# A minibinder for a blue copper domain

Target, a blue (type 1) copper domain-containing protein from Pseudomonadota: MGGRPDGSKVWFDPYGLLIRPGQTVRWTNEDKSNSHTATAYAPEIYDHPRRIPDGAEPFDSDYLLPGETFEVTLDVPGVYDYYCIPHELSGMVGRIIVADPGQTDFTGYPEDGLDQVILDGFPPIAEILKQGSVRKEG

Starting binder, 73 residues: MKKNDVKEKDGEYEIRMFSRASTVFEKLKSLLIRIIAVLRRKAKGGDDSRLREIIDLIMEIIDELELERLERQ

Structure prediction before any mutation:
Amino acid sequence: MGGRPDGSKVWFDPYGLLIRPGQTVRWTNEDKSNSHTATAYAPEIYDHPRRIPDGAEPFDSDYLLPGETFEVTLDVPGVYDYYCIPHELSGMVGRIIVADPGQTDFTGYPEDGLDQVILDGFPPIAEILKQGSVRKEG
Amino acid sequence: MKKNDVKEKDGEYEIRMFSRASTVFEKLKSLLIRIIAVLRRKAKGGDDSRLREIIDLIMEIIDELELERLERQ
Repeated sequence: MGGRPDGSKVWFDPYGLLIRPGQTVRWTNEDKSNSHTATAYAPEIYDHPRRIPDGAEPFDSDYLLPGETFEVTLDVPGVYDYYCIPHELSGMVGRIIVADPGQTDFTGYPEDGLDQVILDGFPPIAEILKQGSVRKEG
Repeated sequence: MKKNDVKEKDGEYEIRMFSRASTVFEKLKSLLIRIIAVLRRKAKGGDDSRLREIIDLIMEIIDELELERLERQ
């Protein structure tokens, strides 16, 4: 079971996902004890560094209550890093790769200016390309 | 844990969101975050400067709780 030694943790499941352009991702808050967001890294949202492809629209679910959902359809190929607003510094981050068939040449974003707990939370690009979905250990 | 749980139908994927809180500080933080979510919903419905002030104060409480937690480490 994944988590910190103190037993507290927050996460997306899966936290890494490979999709094709035009596919839809739905986040569901299955956490009865908390509220969460799915929010793209973009300067338009809380002045965060841009960690989504050029030309892609940033997304932000706002705070989702238990049982609520949020959907986005992603068309621009590239790496989309996202986070939960109140839990970013707890490492609640995720990564979606949108890839054309056969596309494997993806690079991450600059790491300057982000706390290590955030950077450590992203699944490696190579693991997403290899597995299609990456989950925290259960 | 099999990856068949992540695909619901053609062109659609699901990501679930979870937390596990075991300390009093984390449980209080999660309650305050849920309160923020409700208040933000109400603030979108009209002239809401007073609700925004309340949200800002709750965020300050969360920040102070996190700082106190870090000081006790």

The site combines target strands with neighbouring loops. The binder's strand, residues 12 to 20, forms backbone hydrogen bonds with two stretches of the target, around Trp11 and Arg26. Its first helix lies across the target loops carrying Asn34, Tyr63 and Pro86, and a second helix follows. All structures and binding effects described here come from computation rather than experiment.

Each mutant changes the parent sequence, meaning the best binder so far.

## The strand and the helices beside it

Q: What happens when we change Arg16 to Lys, Phe18 to Tyr and Ile33 to Ala?

A: The mutant scores far below the parent sequence and cannot be placed reliably on the target. In the parent, Arg16 forms a salt bridge with target Asp13, Phe18 rests on target Trp11, and Ile33, in the first helix, fits against target Ser35, Tyr63, Pro86 and His87. Shrinking Ile33 is the most drastic change and a plausible cause, though it is not isolated.

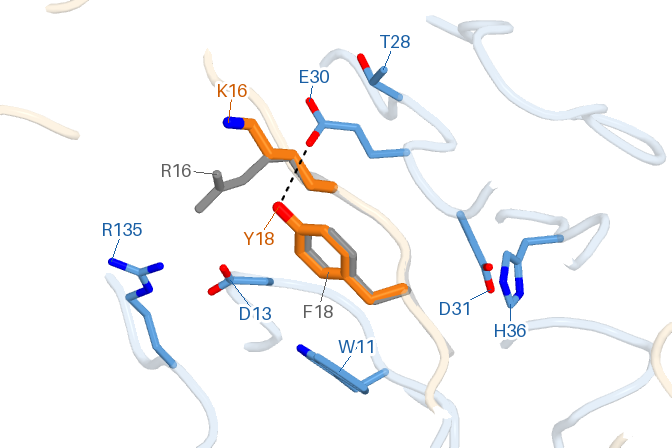
Phe18 to Tyr and Arg16 to Lys near target Trp11, Asp13 and Glu30, with old side chains gray, new ones orange and target residues blue. Only one of the repeated predictions is pictured each time, with dashes for its possible hydrogen bonds; a bond that most other predictions lack is treated as absent in the text.

Q: What about Ser30 to Ala in the first helix, with Glu66 to Asp in the second?

A: The modelled interface improves, and both changes enter the parent sequence. Ser30 packs against target Asn34, whereas alanine only grazes it and Ser33. Glu66 has no stable partner, while aspartate brushes target Pro86, whose backbone gains a hydrogen bond from binder Lys29. These light contacts do not reveal which change matters.

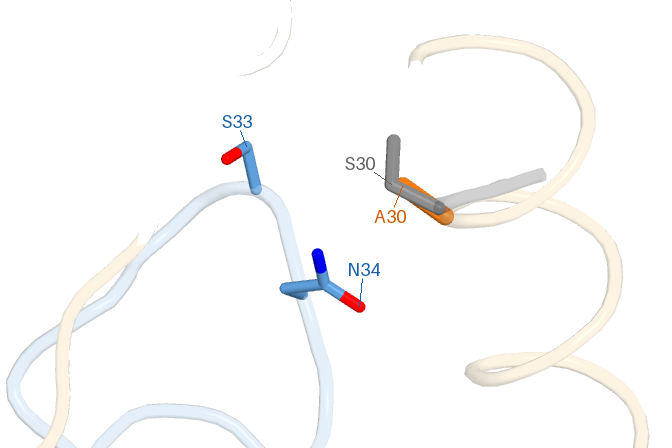
Ser30 to Ala beside target Ser33 and Asn34.

Q: How does the strand respond to Glu14 to Lys with Ile15 to Leu?

A: The pair is predicted to be deleterious. Lysine gives up a salt bridge to target Arg26 and brings a like charge. Leucine keeps the backbone bonds but, branching differently, loses target Phe12 and Leu17. Binder Met17 gains packing, while binder Ala37 leaves target Leu65. Either charge or shape could explain the decline.

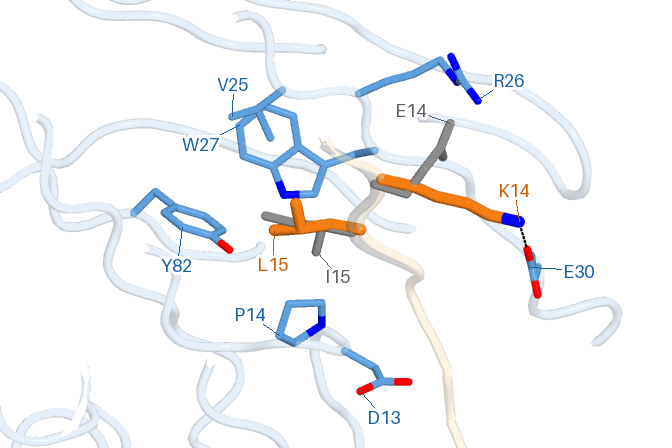
Ile15 to Leu and Glu14 to Lys among target Pro14, Val25, Arg26 and Trp27.

Q: What does Phe18 to Tyr do alone?

A: It is predicted to be neutral and is not adopted. Both rings lie against target Trp11, Asp13 and Glu30, so the added hydroxyl seems to contribute little.

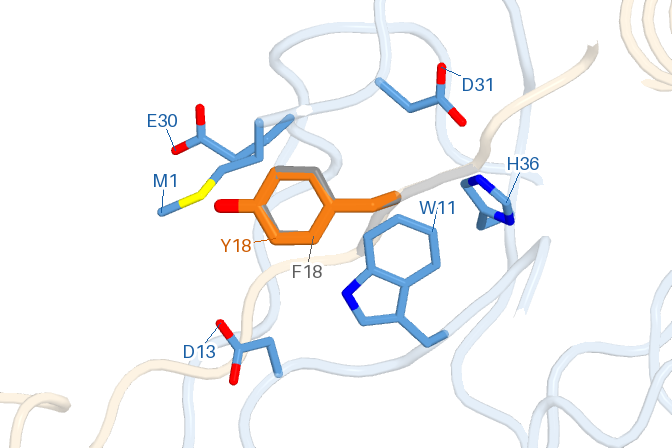
Phe18 to Tyr against target Trp11, Asp13 and Glu30.

Q: And if we change Ala30 to Gly?

A: The mutant scores about level with the parent sequence, which keeps alanine. Either residue just skims target Ser33 and Asn34. Binder Ser19 gains a hydrogen bond to target Ser33, while Lys29 loses its bond to target Pro86, suggesting that this bond is replaceable.

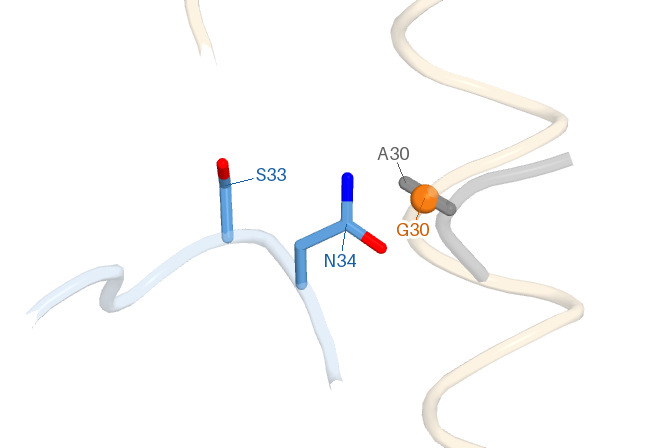
Ala30 to Gly next to target Ser33 and Asn34.

Q: What follows from Glu14 to Asp, Ile33 to Glu and Arg34 to Glu?

A: The prediction is strongly deleterious, with no trustworthy arrangement of the complex. In the parent, Glu14 pairs with target Arg26, and Arg34 reaches target Pro66 and the Lys32 backbone. Putting a charge where Ile33 packs against target Tyr63 and Pro86 is probably costly, since carboxylates resist losing their water, but the other changes may contribute.

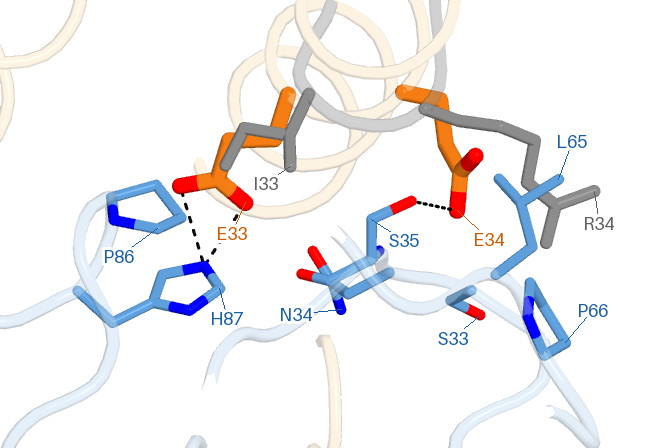
Ile33 to Glu and Arg34 to Glu near target Ser35, Pro66, Pro86 and His87.

Q: How does Ser19 to Tyr fare, near the end of the strand?

A: The modelled interface deteriorates sharply. Serine's small side chain hydrogen-bonds to target Asp31 and Asn34. Tyrosine packs there and keeps the backbone bond to Asp31, but loses the side-chain bonds, and binder Ile15 slips off target Pro14. The spot apparently needs a hydroxyl close to the backbone.

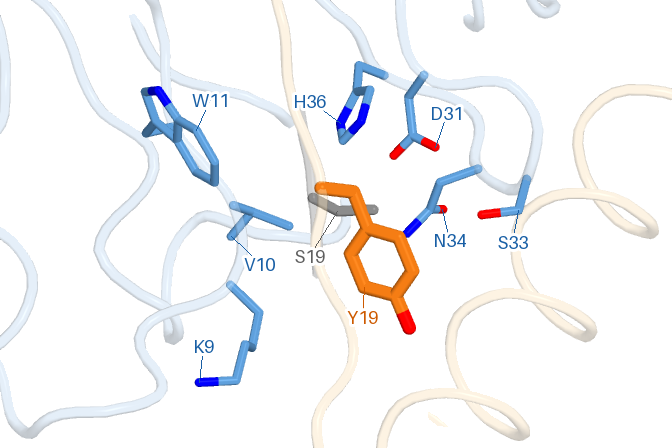
Ser19 to Tyr among target Val10, Asp31 and Asn34.

## The second helix and the amino terminus

Q: What does Asp63 to Leu bring to the second helix?

A: It is predicted to be beneficial and joins the parent sequence. Aspartate makes no lasting contact, while leucine lightly touches target Leu89. A nonpolar neighbour may suit that leucine better, but so faint a contact is an incomplete explanation, especially as binder Lys44 loses a salt bridge to target Asp62.

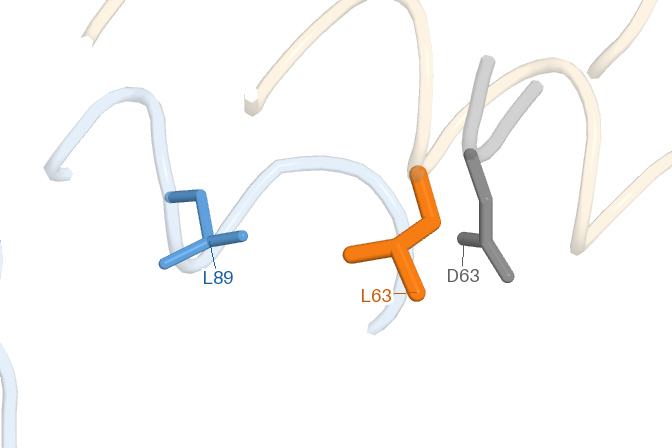
Asp63 to Leu near target Leu89.

Q: Suppose we combine Lys2 to Asn, Lys3 to Asn and Phe18 to Tyr?

A: The predicted effect is neutral, so the parent sequence stands. The lysines only graze target Gln131; afterwards Asn2 has no regular partner and Asn3 brushes target Arg135. Tyr18 keeps phenylalanine's contacts. New contacts from binder Arg20 and Ser22 around target Gly7 bring no evident advantage.

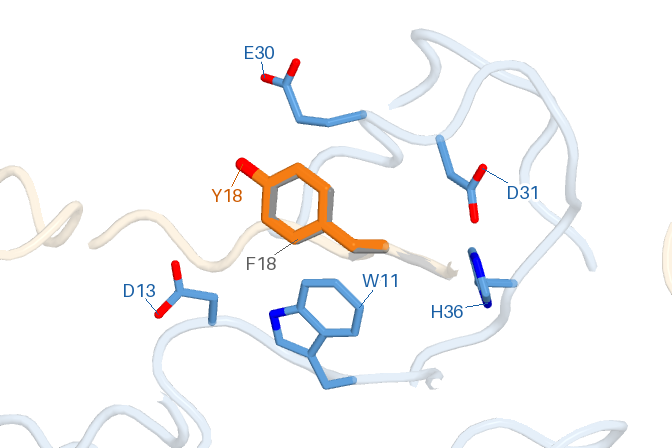
Phe18 to Tyr beside target Trp11, Asp13 and Glu30.

## The strand's nonpolar side chains and the first helix

Q: What comes of Tyr13 to His with Glu26 to Tyr?

A: This mutant scores far below the parent sequence, and its placement is uncertain. Tyr13 covers target Leu17 and Ile19 and hydrogen-bonds to Gln23, whereas binder Glu26 hardly reaches target Lys9. The smaller, more polar histidine may cover that hydrophobic patch poorly, although the helix change cannot be excluded.

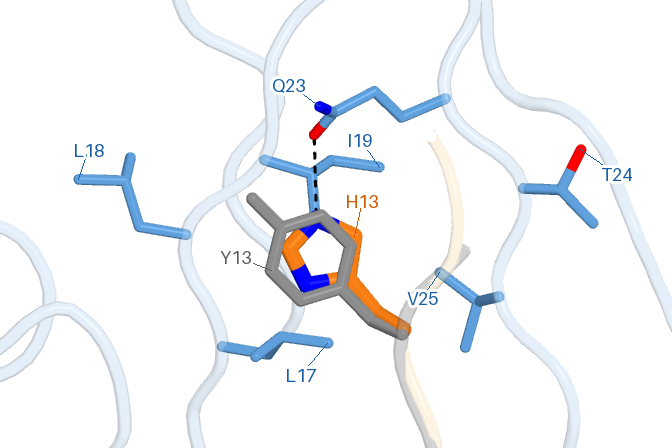
Tyr13 to His near target Leu17, Ile19 and Gln23.

Q: How about Ile15 to Phe together with Met17 to Tyr?

A: They are predicted to be strongly deleterious, and no dependable complex emerges. In the parent, both residues nestle against target Phe12 and Trp27, with Met17 extending to target His36 and Met92. Rigid rings probably overfill this space at one or both positions.

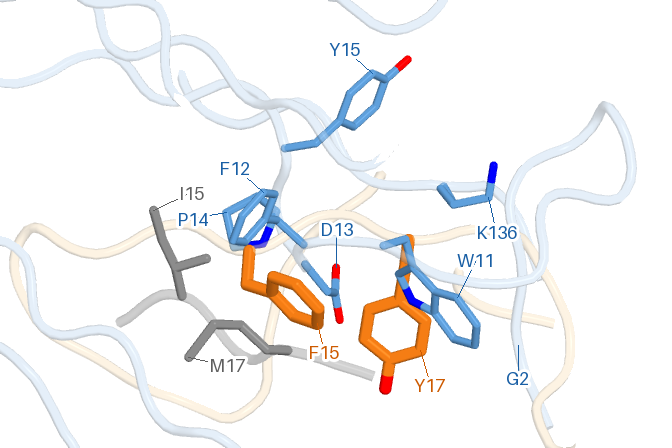
Met17 to Tyr and Ile15 to Phe, with the mutant laid onto the earlier design's pose, near target Trp11, Phe12, Asp13 and Pro14.

Q: What is the result of Tyr13 to Phe, Arg34 to Ile and Ile36 to Val?

A: The mutant scores above the parent sequence and replaces it. Phe13 gives up the hydrogen bond to target Gln23 but still covers Leu17 and Ile19. Arg34 packs only on target Asn34, while isoleucine adds Ser33, Ser35 and Pro66. Val36 stays on target Tyr63. Elsewhere, binder Lys44 regains target Asp62, Ala30 settles against target Asn34, and Lys29 loses target Pro86. The broader packing at position 34 is an attractive explanation, but the gain belongs to the trio.

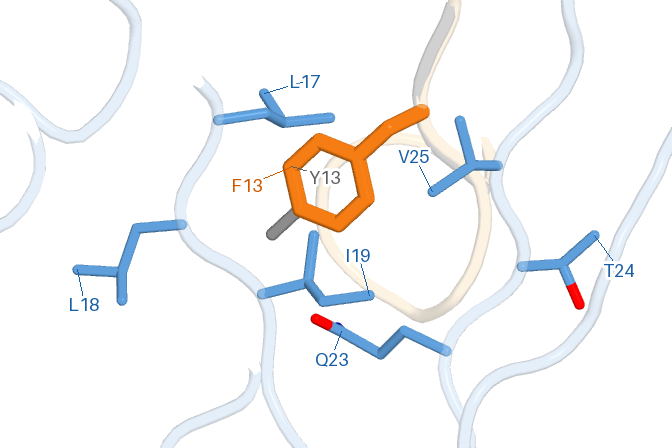
Tyr13 to Phe against target Leu17, Ile19 and Gln23.

Q: How does Phe18 to Tyr behave in this background?

A: It is again predicted to be neutral, and phenylalanine stays. The ring's contacts with target Trp11, Asp13 and Glu30 persist. Binder Arg16 loses both its salt bridge to target Asp13 and its proximity to the positive target Arg135, effects that may cancel.

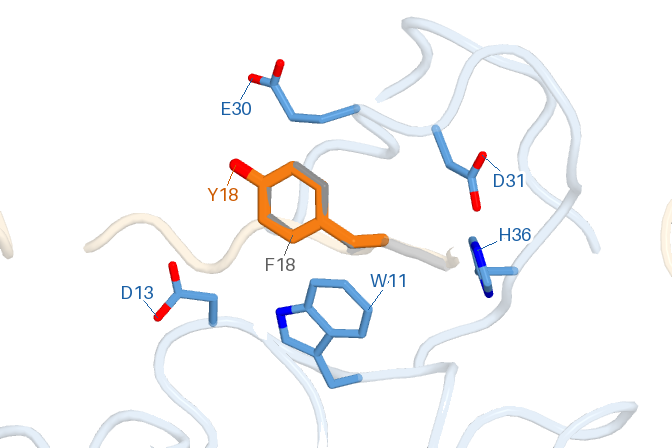
Phe18 to Tyr with target Trp11, Asp13 and Glu30.

## The helices at target Tyr63 and Leu89

Q: What if we change Val36 to Leu?

A: The modelled interface holds steady, and valine is retained. Leucine rests on target Tyr63, as valine and isoleucine do, so this position seems to accept several aliphatic shapes.

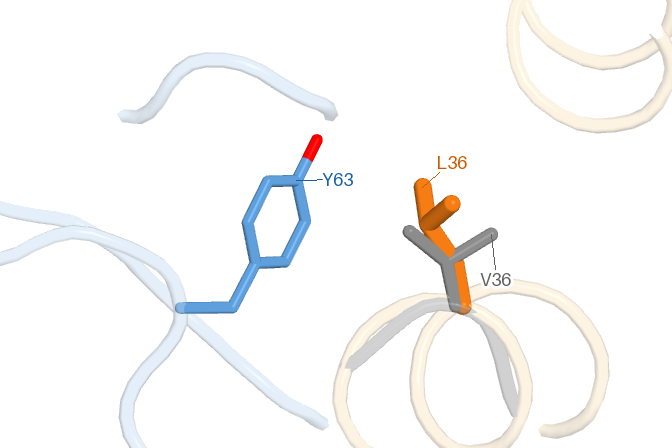
Val36 to Leu beside target Tyr63.

Q: And Arg41 to Tyr, further along that helix?

A: It scores below the parent sequence. Arginine forms a salt bridge with target Glu68, lies along Leu65 and hydrogen-bonds to the Tyr63 backbone. Tyrosine holds none of these, presumably lacking the charge and flexible reach they require.

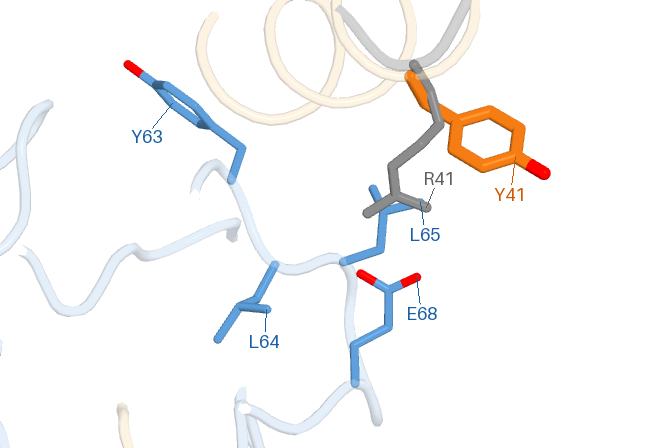
Arg41 to Tyr near target Tyr63, Leu65 and Glu68.

Q: What does Leu70 to Tyr do in the second helix?

A: The modelled interface deteriorates. Both side chains meet target Leu89 and Val117, and tyrosine adds a hydrogen bond to the Leu89 backbone. However, binder Arg69 loses its own bond to that backbone, and Glu26 trades a salt bridge with target Lys9 for a place near Ser8 and the like-charged Asp6. The new bond may not repay these rearrangements.

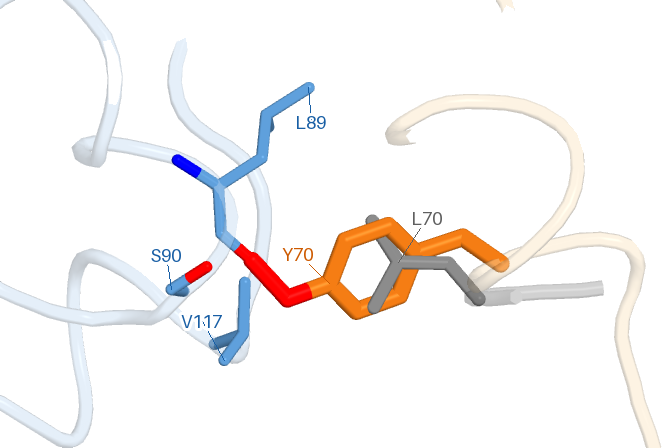
Leu70 to Tyr among target Leu89, Ser90 and Val117.

## The strand's polar side chains

Q: Where do Glu14 to Asn, Ser22 to Glu and Lys29 to Gln take us?

A: Together they are predicted to be deleterious. Position 14 goes from packing on target Arg26 to grazing it, position 22 loses a faint touch on target Lys9, and position 29 loses its hydrogen bond to target Ser90. Any of these losses could matter.

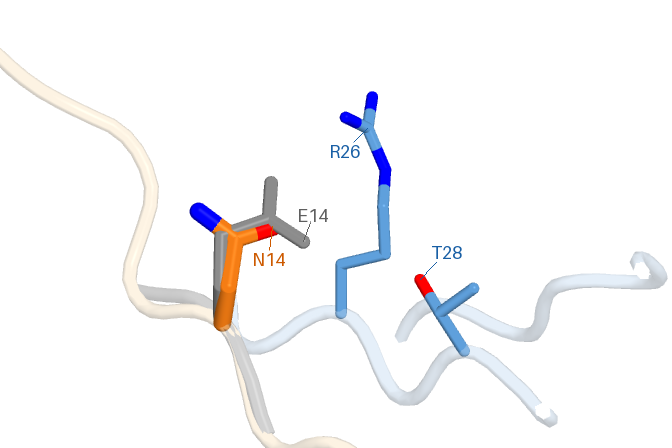
Glu14 to Asn near target Arg26 and Thr28.

Q: What about Glu12 to Ile, Phe18 to Tyr and Lys29 to Gln?

A: The mutant scores below the parent sequence. Ile12 removes a negative charge near target Glu71 and packs on Thr24 and Arg26, while Tyr18 keeps the ring's contacts. But Gln29 again misses target Ser90, and binder Arg16 loses its salt bridge. Lys29 to Gln is shared with the previous mutant, which makes it a suspect without isolating it.

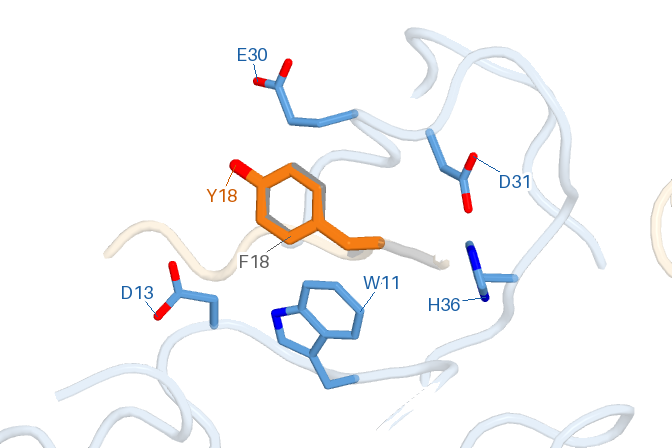
Phe18 to Tyr alongside target Trp11, Asp13 and Glu30.

Q: How do Glu12 to Val, Glu14 to Asn and Arg16 to Lys compare with the parent sequence?

A: They are predicted to be neutral and are not carried forward. Val12 replaces the charge near target Glu71 with packing on Thr24 and Arg26, and Asn14 hydrogen-bonds to target Arg26 instead of packing on it. Lys16 keeps the backbone bond to target Asp13 but loses the salt bridge, along with the repulsion from Arg135. These positions look tolerant, though gains may offset losses.

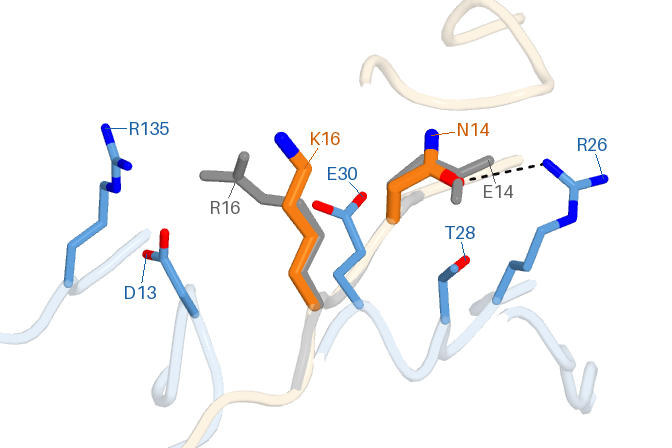
Arg16 to Lys and Glu14 to Asn near target Asp13, Arg26 and Glu30.

## The whole interface

The best design scores far above the start. It carries Tyr13 to Phe, Ser30 to Ala, Arg34 to Ile, Ile36 to Val, Asp63 to Leu and Glu66 to Asp.

Its sequence: MKKNDVKEKDGEFEIRMFSRASTVFEKLKALLIIIVAVLRRKAKGGDDSRLREIIDLIMEIILELDLERLERQ

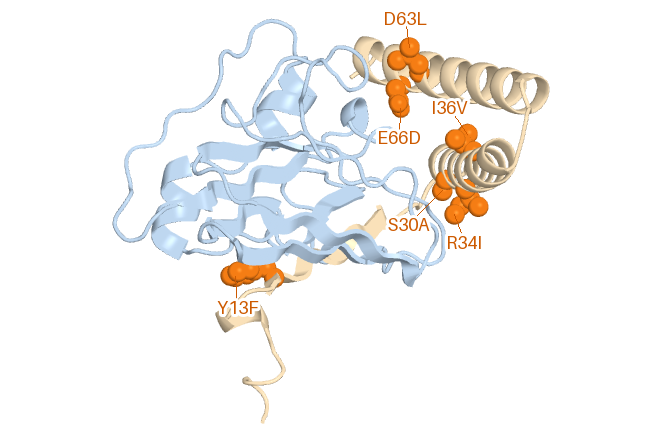
The final complex, with the target pale blue, the binder pale orange and side chains that differ from the start as orange spheres.

The predictions favor a binder strand that pairs with the target backbone and fits closely against it: phenylalanine or tyrosine at 13 over target Leu17 and Ile19, Ile15 and Met17 against target Phe12 and Trp27, and a small Ser19 bonding to target Asp31 and Asn34. Position 18 takes phenylalanine or tyrosine equally well, and positions 12, 14 and 16 appear to allow some variation.

On the helices, they favor aliphatic side chains at 33, 34 and 36 for the target's Asn34 and Tyr63 loops, and leucines at 63 and 70 near target Leu89. Arg41 is worth keeping for target Glu68, and probably Lys29 for target Ser90. They argue directly against tyrosine at 19, 41 or 70. Less certainly, because the changes come in groups, they discourage shrinking or charging Ile33, histidine at 13, lysine at 14, and reshaping Ile15 or Met17.